The starting design was an 87-residue minibinder set against a Herbaspirillum protein containing a regulator of ribonuclease activity B domain. All structures and binding effects described here were computed, and none was measured.

Target sequence: MKNIVITILMALSLTSALAEECETRNNNISLEKIQGMFGQIKNQAKWDMSAPLVWGYFFVDPSQSKLSELSNYLGTNGYNMVELFFNGKSFTLHVEKSEVHTPESLNQRNTDFSALAKQRCIRSYDGFDVGAPKKS

Starting binder: MPKAGEVVYENDDFVVRVAGRLRLDPDSPEVVLELRFEVEDKETGERVYIDVPMEPSEEISDEIREEVIERAEEAYEEYRERRERRR

Predicted structure:
Amino acid sequence: MKNIVITILMALSLTSALAEECETRNNNISLEKIQGMFGQIKNQAKWDMSAPLVWGYFFVDPSQSKLSELSNYLGTNGYNMVELFFNGKSFTLHVEKSEVHTPESLNQRNTDFSALAKQRCIRSYDGFDVGAPKKS
Amino acid sequence: MPKAGEVVYENDDFVVRVAGRLRLDPDSPEVVLELRFEVEDKETGERVYIDVPMEPSEEISDEIREEVIERAEEAYEEYRERRERRR
């Protein structure tokens, strides 16, 4: 579907002056890739994928204040802010949650966070990572 | 799996640590699992991530270490250049 992407870019060019303020990139990872990832982590890291793991989520935007507001919102919804940091070009909000995911629930989370970024005119939901359970 | 916080490389300007986290390469058409590392600027404490394709193992091979260092130097150079323009 590469031609569809080109068509979309052409349309954005025609309205660039009006669309530039609220342009959000869409970074969809397919369910099939997520299913493969779960298998590889189970086999190679030996983590229990059916138990809570530490899932991280990343949002990127040049505006620190937009990401601070998002962090406050996510904080009231059970996410912990790990940090808000500058990478030399833009800010990245890193939040995390200890939770159980299946490939399907993570796929849904990616969809939901992509939509959240778009709703808030954040440049990108930059995906996720995963770490071993936290020890207390 | 390499332990989070383990120092892989350090010089006068930055330190590279294992983040203890795994990421799926979003740009590959195949399933490519990546290990995450943090590159921390020693002056500011600001950090950037780098991701290196590898199988999770208990030790980082010499070949992977060399790749981590190379990517960290590239990421740090970009970070420094952008930081100076932000001033």
């Amino acid at each position: 579907m590469k031609n569809i992407v080109i068509t979309i870019l052409m349309a954005l060019s025609l309205t660039s002056a009006l669309a530039e303020e609220c342009e959000t990139r869409n970074n969809n990872i397919s369910l099939e890739k997520i299913q493969g990832m779960f298998g590889q982590i189970k086999n190679q890291a030996k983590w229990d994928m059916s138990a809570p793991l530490v899932w991280g989520y990343f949002f990127v935007d040049p505006s620190q204040s937009k990401l601070s507001e998002l962090s406050n919102y996510l904080g009231t919804n059970g996410y912990n802010m790990v940090e808000l940091f500058f990478n030399g070009k833009s800010f990245t909000l890193h939040v995390e949650k200890s939770e159980v995911h299946t490939p399907e629930s993570l796929n849904q989370r990616n969809t939901d966070f992509s939509a959240l970024a778009k709703q808030r005119c954040i440049r990108s939901y930059d995906g996720f990572d995963v770490g071993a359970p936290k020890k207390s | 799996m390499p332990k989070a916080g383990e120092v892989v490389y350090e010089n006068d300007d930055f330190v590279v640590r294992v983040a203890g986290r795994l990421r799926l390469d979003p740009d590959s058409p195949e399933v490519v699992l990546e290990l995450r590392f943090e590159v921390e600027d020693k002056e500011t404490g600001e950090r950037v991530y780098i991701d290196v394709p590898m199988e999770p193992s208990e030790e980082i091979s010499d070949e992977i270490r060399e790749e981590v260092i190379e990517r960290a130097e590239e990421a740090y150079e970009e970070y420094r250049e952008r930081r100076e323009r932000r001033r």

In the model, binder Leu22 on strand 3 paired backbone to backbone with target Val130 and laid its side chain against target Ile41 and Trp47. Binder Leu24, Val31 and Leu33 covered a helical face of the target running from Lys33 to Ile41, while binder Glu55 and Pro56 met target Gln44. Binder Arg21 and Arg36 formed salt bridges with target Asp129, and the end of the binder's helix reached target Phe86 and Gly88.

In step 1, L22F+R47P was expected to leave binding as it was. Binder Phe22 kept the backbone pairing with target Val130 and the contact with Trp47 but lost Ile41, and binder Pro47 gave up the salt bridge to target Glu83. New contacts elsewhere, with target Ile34 and Gln44, may have offset these losses. The starting design remained the running best.

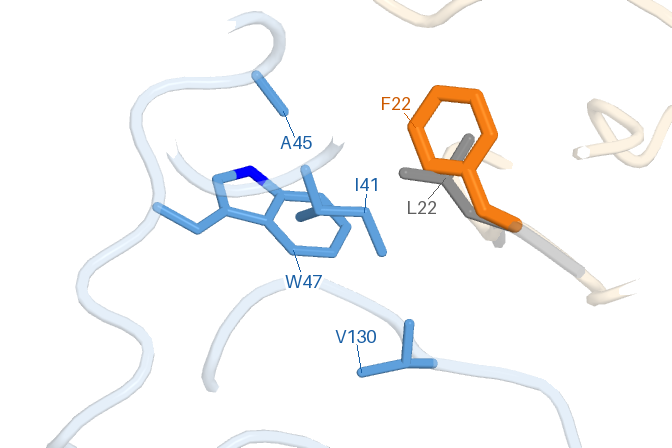
L22F beside target Ile41, Trp47 and Val130, with the old side chain in gray, the new one in orange and target residues in blue. Only one of the repeated predictions is pictured each time, with dashes for its possible hydrogen bonds; some don't hold up in repeat predictions, and the text doesn't count them.

Step 2 was M1G+L33I, and its predicted effect was neutral. Without a side chain, binder Gly1 no longer reached target Trp47. Binder Ile33 stayed against target Met37 and Gln40 but let go of Ile41, while binder Arg21 gained a salt bridge to target Glu96. Neither edit was kept.

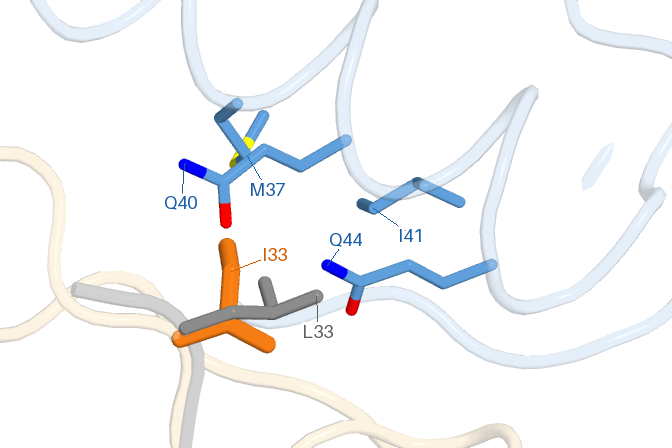
L33I with target Met37, Gln40, Ile41 and Gln44.

With V31M+L33R in step 3, the binder was predicted to bind far less avidly, and the pair was dropped. Binder Val31 and Leu33 had lain along the target helix, but the variant could not be placed reliably. Burying a charged arginine beside target Met37 and Ile41 was a plausible cause, although the longer methionine could also have interfered.

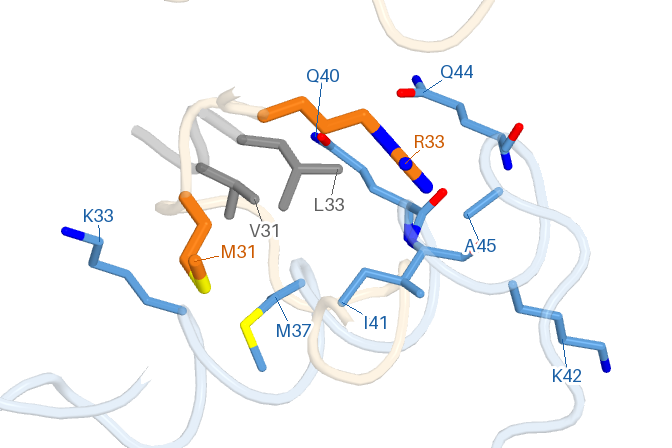
V31M+L33R laid onto the earlier design's pose, near target Lys33, Met37, Gln40 and Ile41.

Introduced into the running best at step 4, S28A+Y49A produced no net change in modelled binding and was not kept. Binder residue 28 hydrogen-bonded to target Lys33 through its backbone, which alanine could do as well as serine. Binder Tyr49 had only grazed target Glu83, Phe85 and His94, so removing its ring apparently sacrificed little.

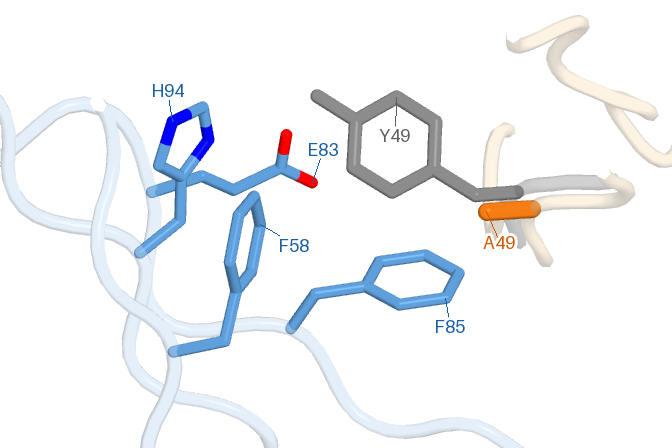
Y49A with target Phe58, Glu83, Phe85 and His94.

In step 5, G20E+L22P was expected to weaken binding greatly, and it was discarded. No dependable arrangement of the complex emerged. Proline lacks an amide hydrogen and fits poorly in strands, so it could have broken the pairing of binder Leu22 with target Val130. Glutamate might also have crowded the spot where binder Gly20 had skimmed target Trp47 and Gly131.

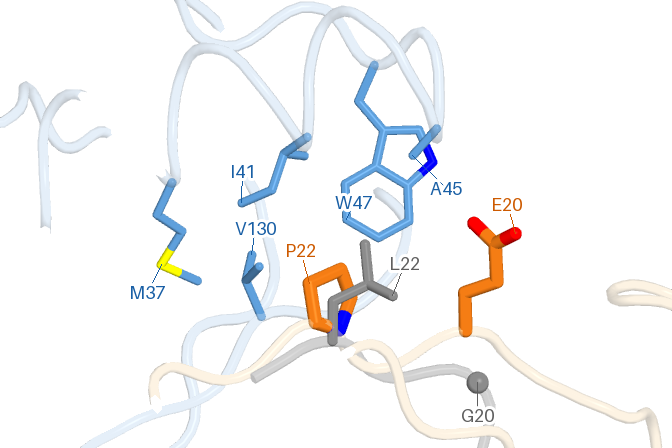
G20E+L22P with target Ile41, Trp47 and Val130.

Step 6, E55F, was computed to be neutral for binding. Binder Phe55 leaned on target Gln44 as the glutamate had, and the aromatic ring found no hydrophobic partner from this loop position. The running best stayed as it was.

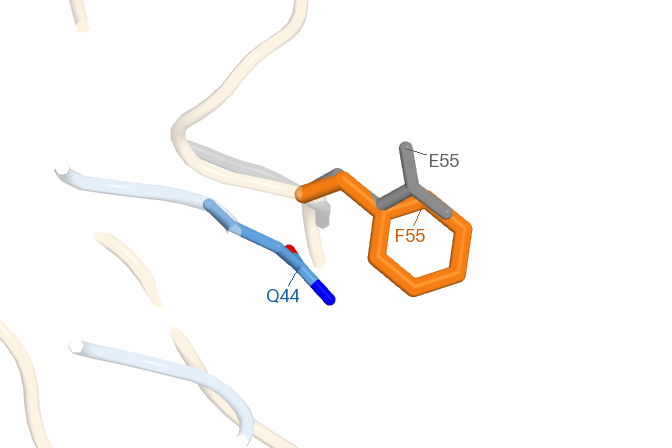
E55F next to target Gln44.

With E81A+R86E in step 7, the binder was predicted to bind much as before. Binder residue 81 had no lasting contact with the target in either form. Binder residue 86 touched target Phe86 as either arginine or glutamate, suggesting that its charge mattered little. Both edits were set aside.

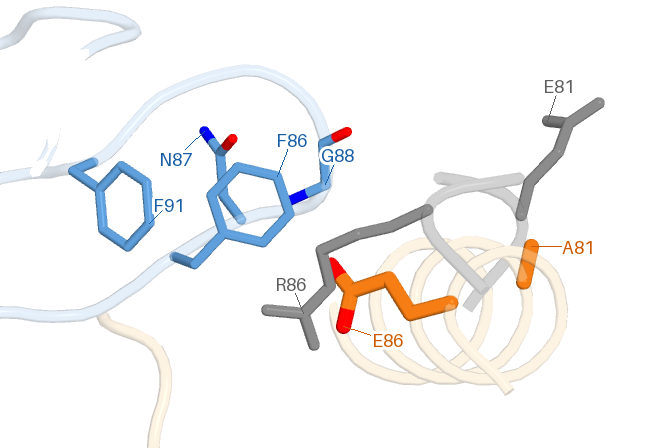
E81A+R86E with target Phe86, Asn87, Gly88 and Phe91.

Introduced at step 8, Y79W produced no net change in predicted binding. Neither ring at this position on the binder's helix engaged the target consistently, so the larger one added nothing evident to the interface. It was not carried forward.

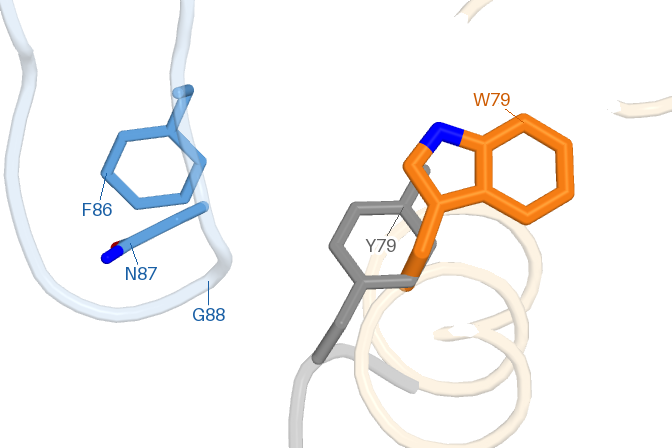
Y79W with target Phe86, Asn87 and Gly88.

In step 9, S28I+L33T was expected to weaken binding sharply, and it was rejected. Binder Ile28 preserved the backbone hydrogen bond to target Lys33. Binder Thr33, however, lost target Met37 and Ile41 and only brushed Gln40, and binder Leu22 also came away from target Ile41. The small, polar threonine probably covered this hydrophobic patch poorly, though it was not tested alone.

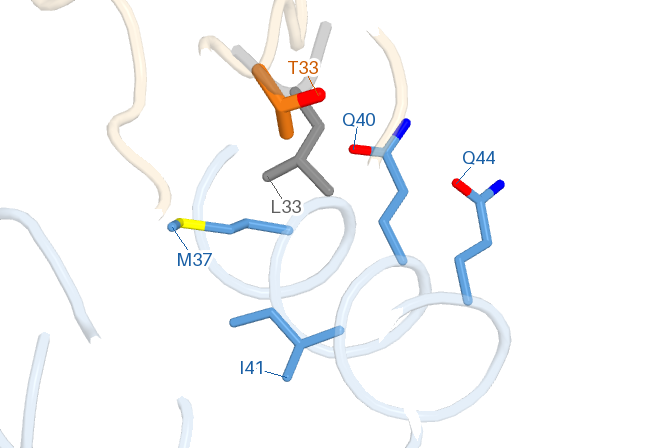
L33T with target Met37, Gln40, Ile41 and Gln44.

Step 10 was L33I by itself, with a neutral predicted effect, and it was not adopted. Binder Ile33 again held target Met37 and Gln40 without Ile41. Because isoleucine branches at the same carbon as threonine, neither that branching nor this residue's loss of target Ile41 seemed enough to explain the previous step.

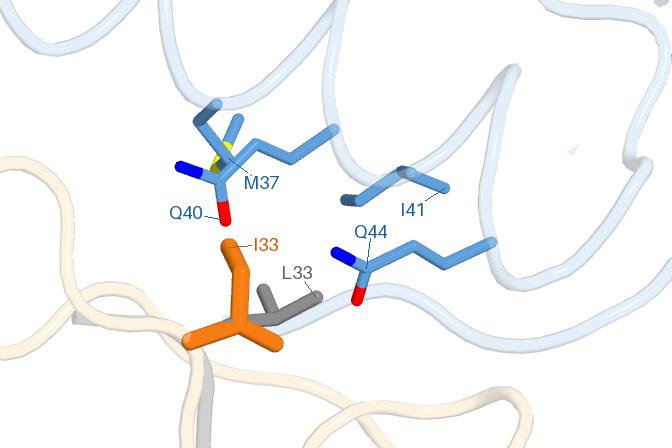
L33I facing target Met37, Gln40 and Ile41.

With R82Y in step 11, the binder was predicted to bind more avidly. Binder Arg82 had rested on target Gly88, close to the like charge of target Lys89. The tyrosine settled against target Phe86 and Phe91 instead, and binder Tyr49 gained contact with target His94. Exchanging charge repulsion for aromatic packing was the likely benefit, and this variant became the running best.

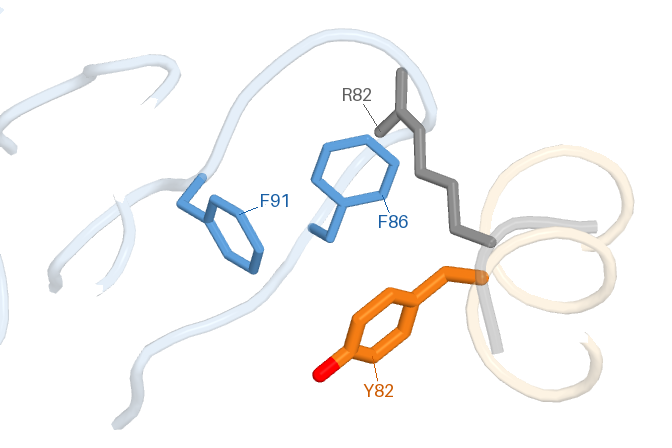
R82Y with target Phe86 and Phe91, the old binder laid onto the new pose.

Introduced into that running best at step 12, E78K produced no net change in computed binding. The binder side chain moved from target Asn87 to Gly88, and binder Arg47 formed a salt bridge with target Glu83. This part of the target showed no clear preference for either charge at binder position 78, and the edit was left out.

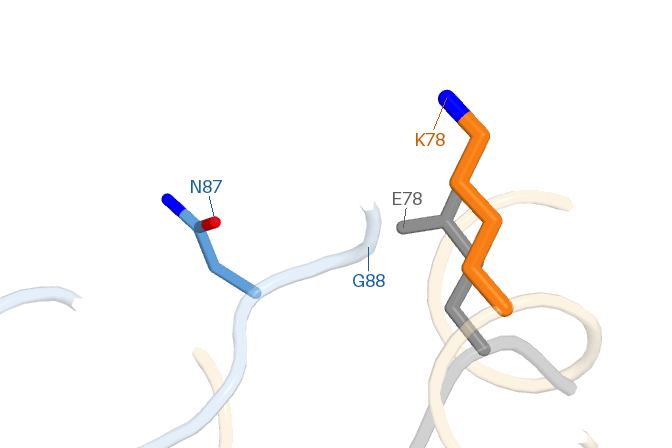
E78K beside target Asn87 and Gly88.

In step 13, L33M+Y49D was expected to leave binding about the same. Binder Leu33 touched only target Met37 in the current model, and methionine added Gln40. Binder Asp49 lost the tyrosine's contacts with target Phe58 and His94, while binder Glu55 and Ser57 gained hydrogen bonds to target Gln44. Gains and losses may have cancelled, and neither edit was retained.

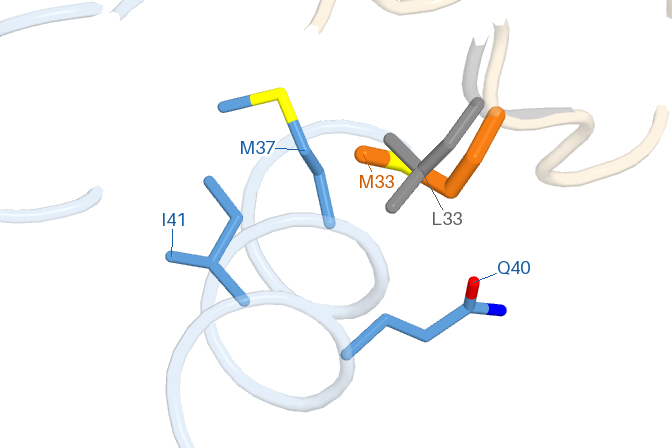
L33M with target Met37, Gln40 and Ile41.

Step 14 was L33I+D51Y, and its predicted effect was favorable. Binder Ile33 reached target Gln40 as well as Met37. Binder Asp51 had made no lasting contact, whereas Tyr51 hydrogen-bonded to target Asp129, and binder Arg23 shifted from target Asp126 to Asp129. The earlier neutrality of L33I pointed toward D51Y, perhaps through removal of a negative charge near an acidic target residue, but D51Y was never tried alone. Both edits entered the running best.

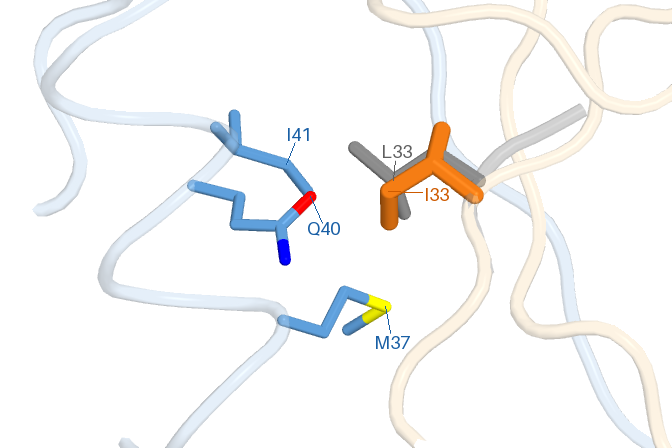
L33I alongside target Met37, Gln40 and Ile41.

With P56G in step 15, the binder was predicted to bind about as avidly as before. Binder Pro56 had lain against target Gln44 and Ala45. Glycine scarcely reached Gln44, and its binder neighbors Glu55 and Ser57 lost that contact too, while binder Val31 picked up target Gln40. The loop's packing therefore looked dispensable, but the proline stayed.

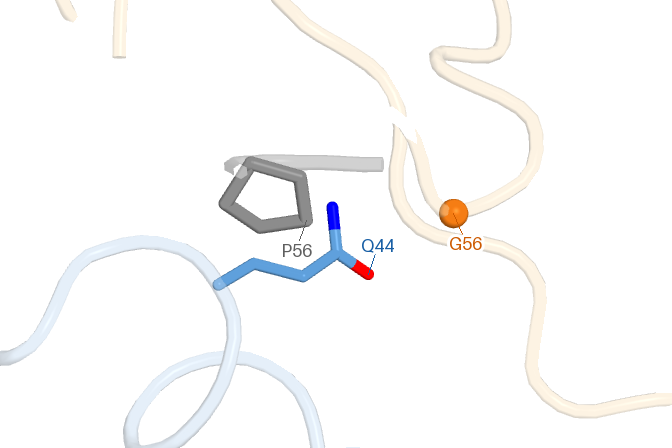
P56G near target Gln44, the old binder laid onto the new pose.

Introduced at step 16, R21K+E38R produced a gain in predicted binding, and both edits joined the running best. Binder Arg21 had hydrogen-bonded to the backbone of target Val54 and formed a salt bridge with Asp129. The lysine paired with target Glu96 instead, lying along Asp129 and Gly131, and binder Tyr82 renewed its contact with target Phe91. Binder residue 38 had no persistent target contact before or after, so any contribution from it was presumably indirect.

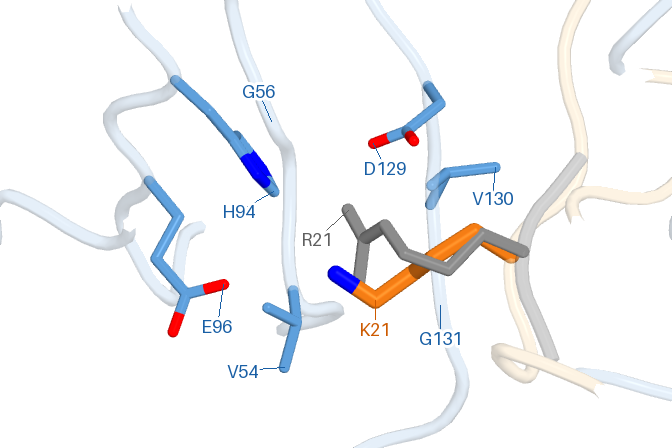
R21K with target Val54, Glu96, Asp129 and Gly131.

In step 17, Y49R+P56E was expected to weaken binding severely, and it was discarded. Binder Tyr49 had been touching target Glu83 and Phe85, and the arginine made a salt bridge to Glu83 and a hydrogen bond to target His94. Yet binder Glu56 lost target Gln44 and Ala45, and the whole binder shifted, taking its Met1 off target Trp47 and its Lys21 off target Asp129 and Gly131. Attractive local contacts seemed to come at the expense of the wider fit, though neither edit could be blamed alone.

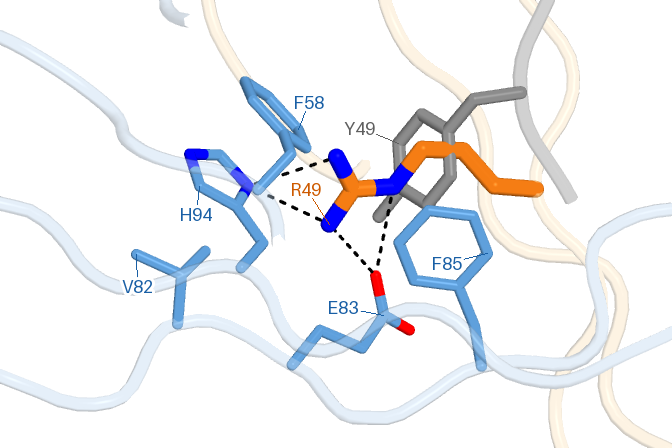
Y49R with target Phe58, Glu83, Phe85 and His94.

Step 18, the reversion K21R, was computed to be neutral. Binder Arg21 recovered its bonds to the backbone of target Val54 and to Asp129, while binder Tyr51 lost its hydrogen bond to that aspartate. Either basic residue seemed to serve, which suggested that E38R had mattered in step 16, although its contacts did not show how. The lysine was retained.

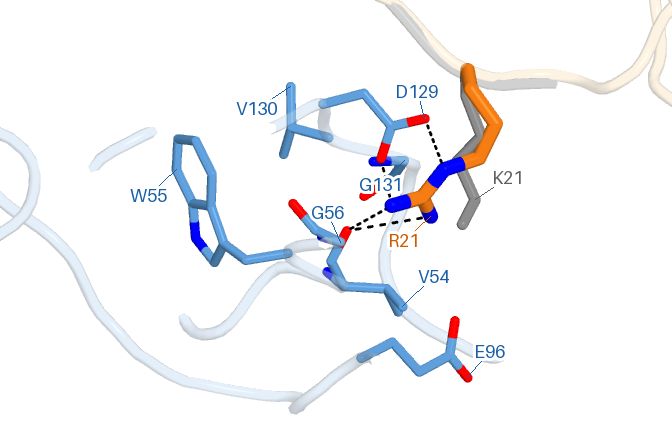
K21R with target Val54, Glu96, Asp129 and Val130.

With E55D in step 19, the binder was predicted to bind much as before. The shorter binder Asp55 still touched target Gln44. Binder Pro56 lost target Ala45, while binder Val31 and Ile33 gained contacts with target Gln40 and Ile41, respectively. These adjustments brought no apparent advantage, and the edit was not kept.

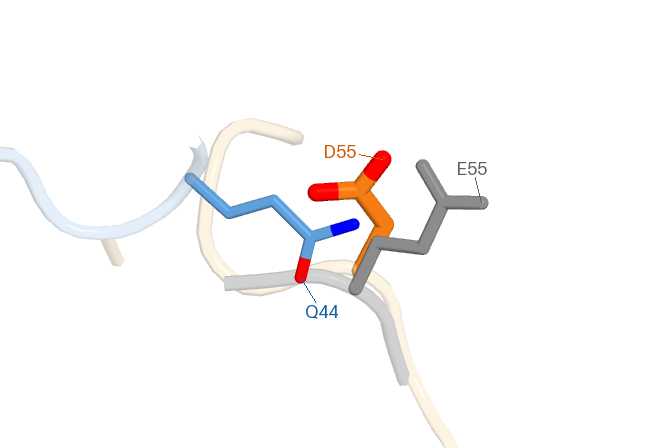
E55D next to target Gln44.

The best design overall was the one from step 16, carrying R21K+L33I+E38R+D51Y+R82Y. It was predicted to bind far better than the start, and its interface was modelled with confidence.

Final binder: MPKAGEVVYENDDFVVRVAGKLRLDPDSPEVVIELRFRVEDKETGERVYIYVPMEPSEEISDEIREEVIERAEEAYEEYREYRERRR

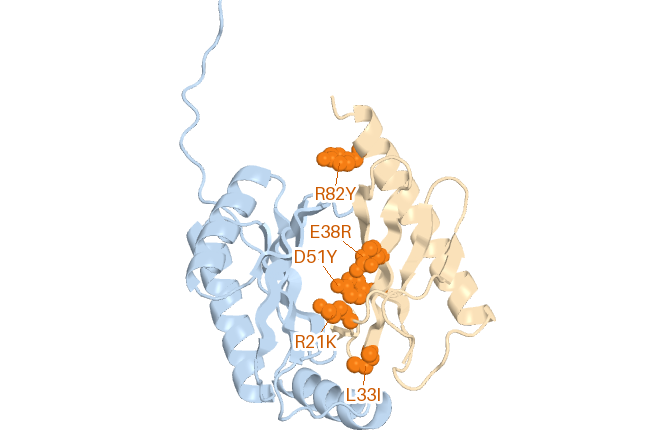
The whole final complex, with the target in pale blue, the binder in pale orange and the side chains that differ from the start as orange spheres.

For this target, the predictions favored a binder strand paired with target Val130, with leucine or phenylalanine at binder position 22 against target Trp47. They favored hydrophobic cover for the target helix around Met37, supplied by binder Leu24, Val31 and a leucine, isoleucine or methionine at 33. Near target Glu96 and Asp129, lysine or arginine suited binder position 21, and binder Tyr51 and Arg38 each arrived in a favorable pair of edits. The clearest single gain came from tyrosine at binder position 82, against target Phe86 and Phe91. Binder positions 55, 78, 79, 81 and 86 were indifferent to the substitutions tried.

The predictions argued against arginine at binder position 82, close to target Lys89. They also disfavored proline in the paired strand together with glutamate at 20, arginine or threonine at 33, and arginine at 49 combined with glutamate at 56. Each of those large losses came from a pair of edits, so the warnings applied most firmly to the combinations tested.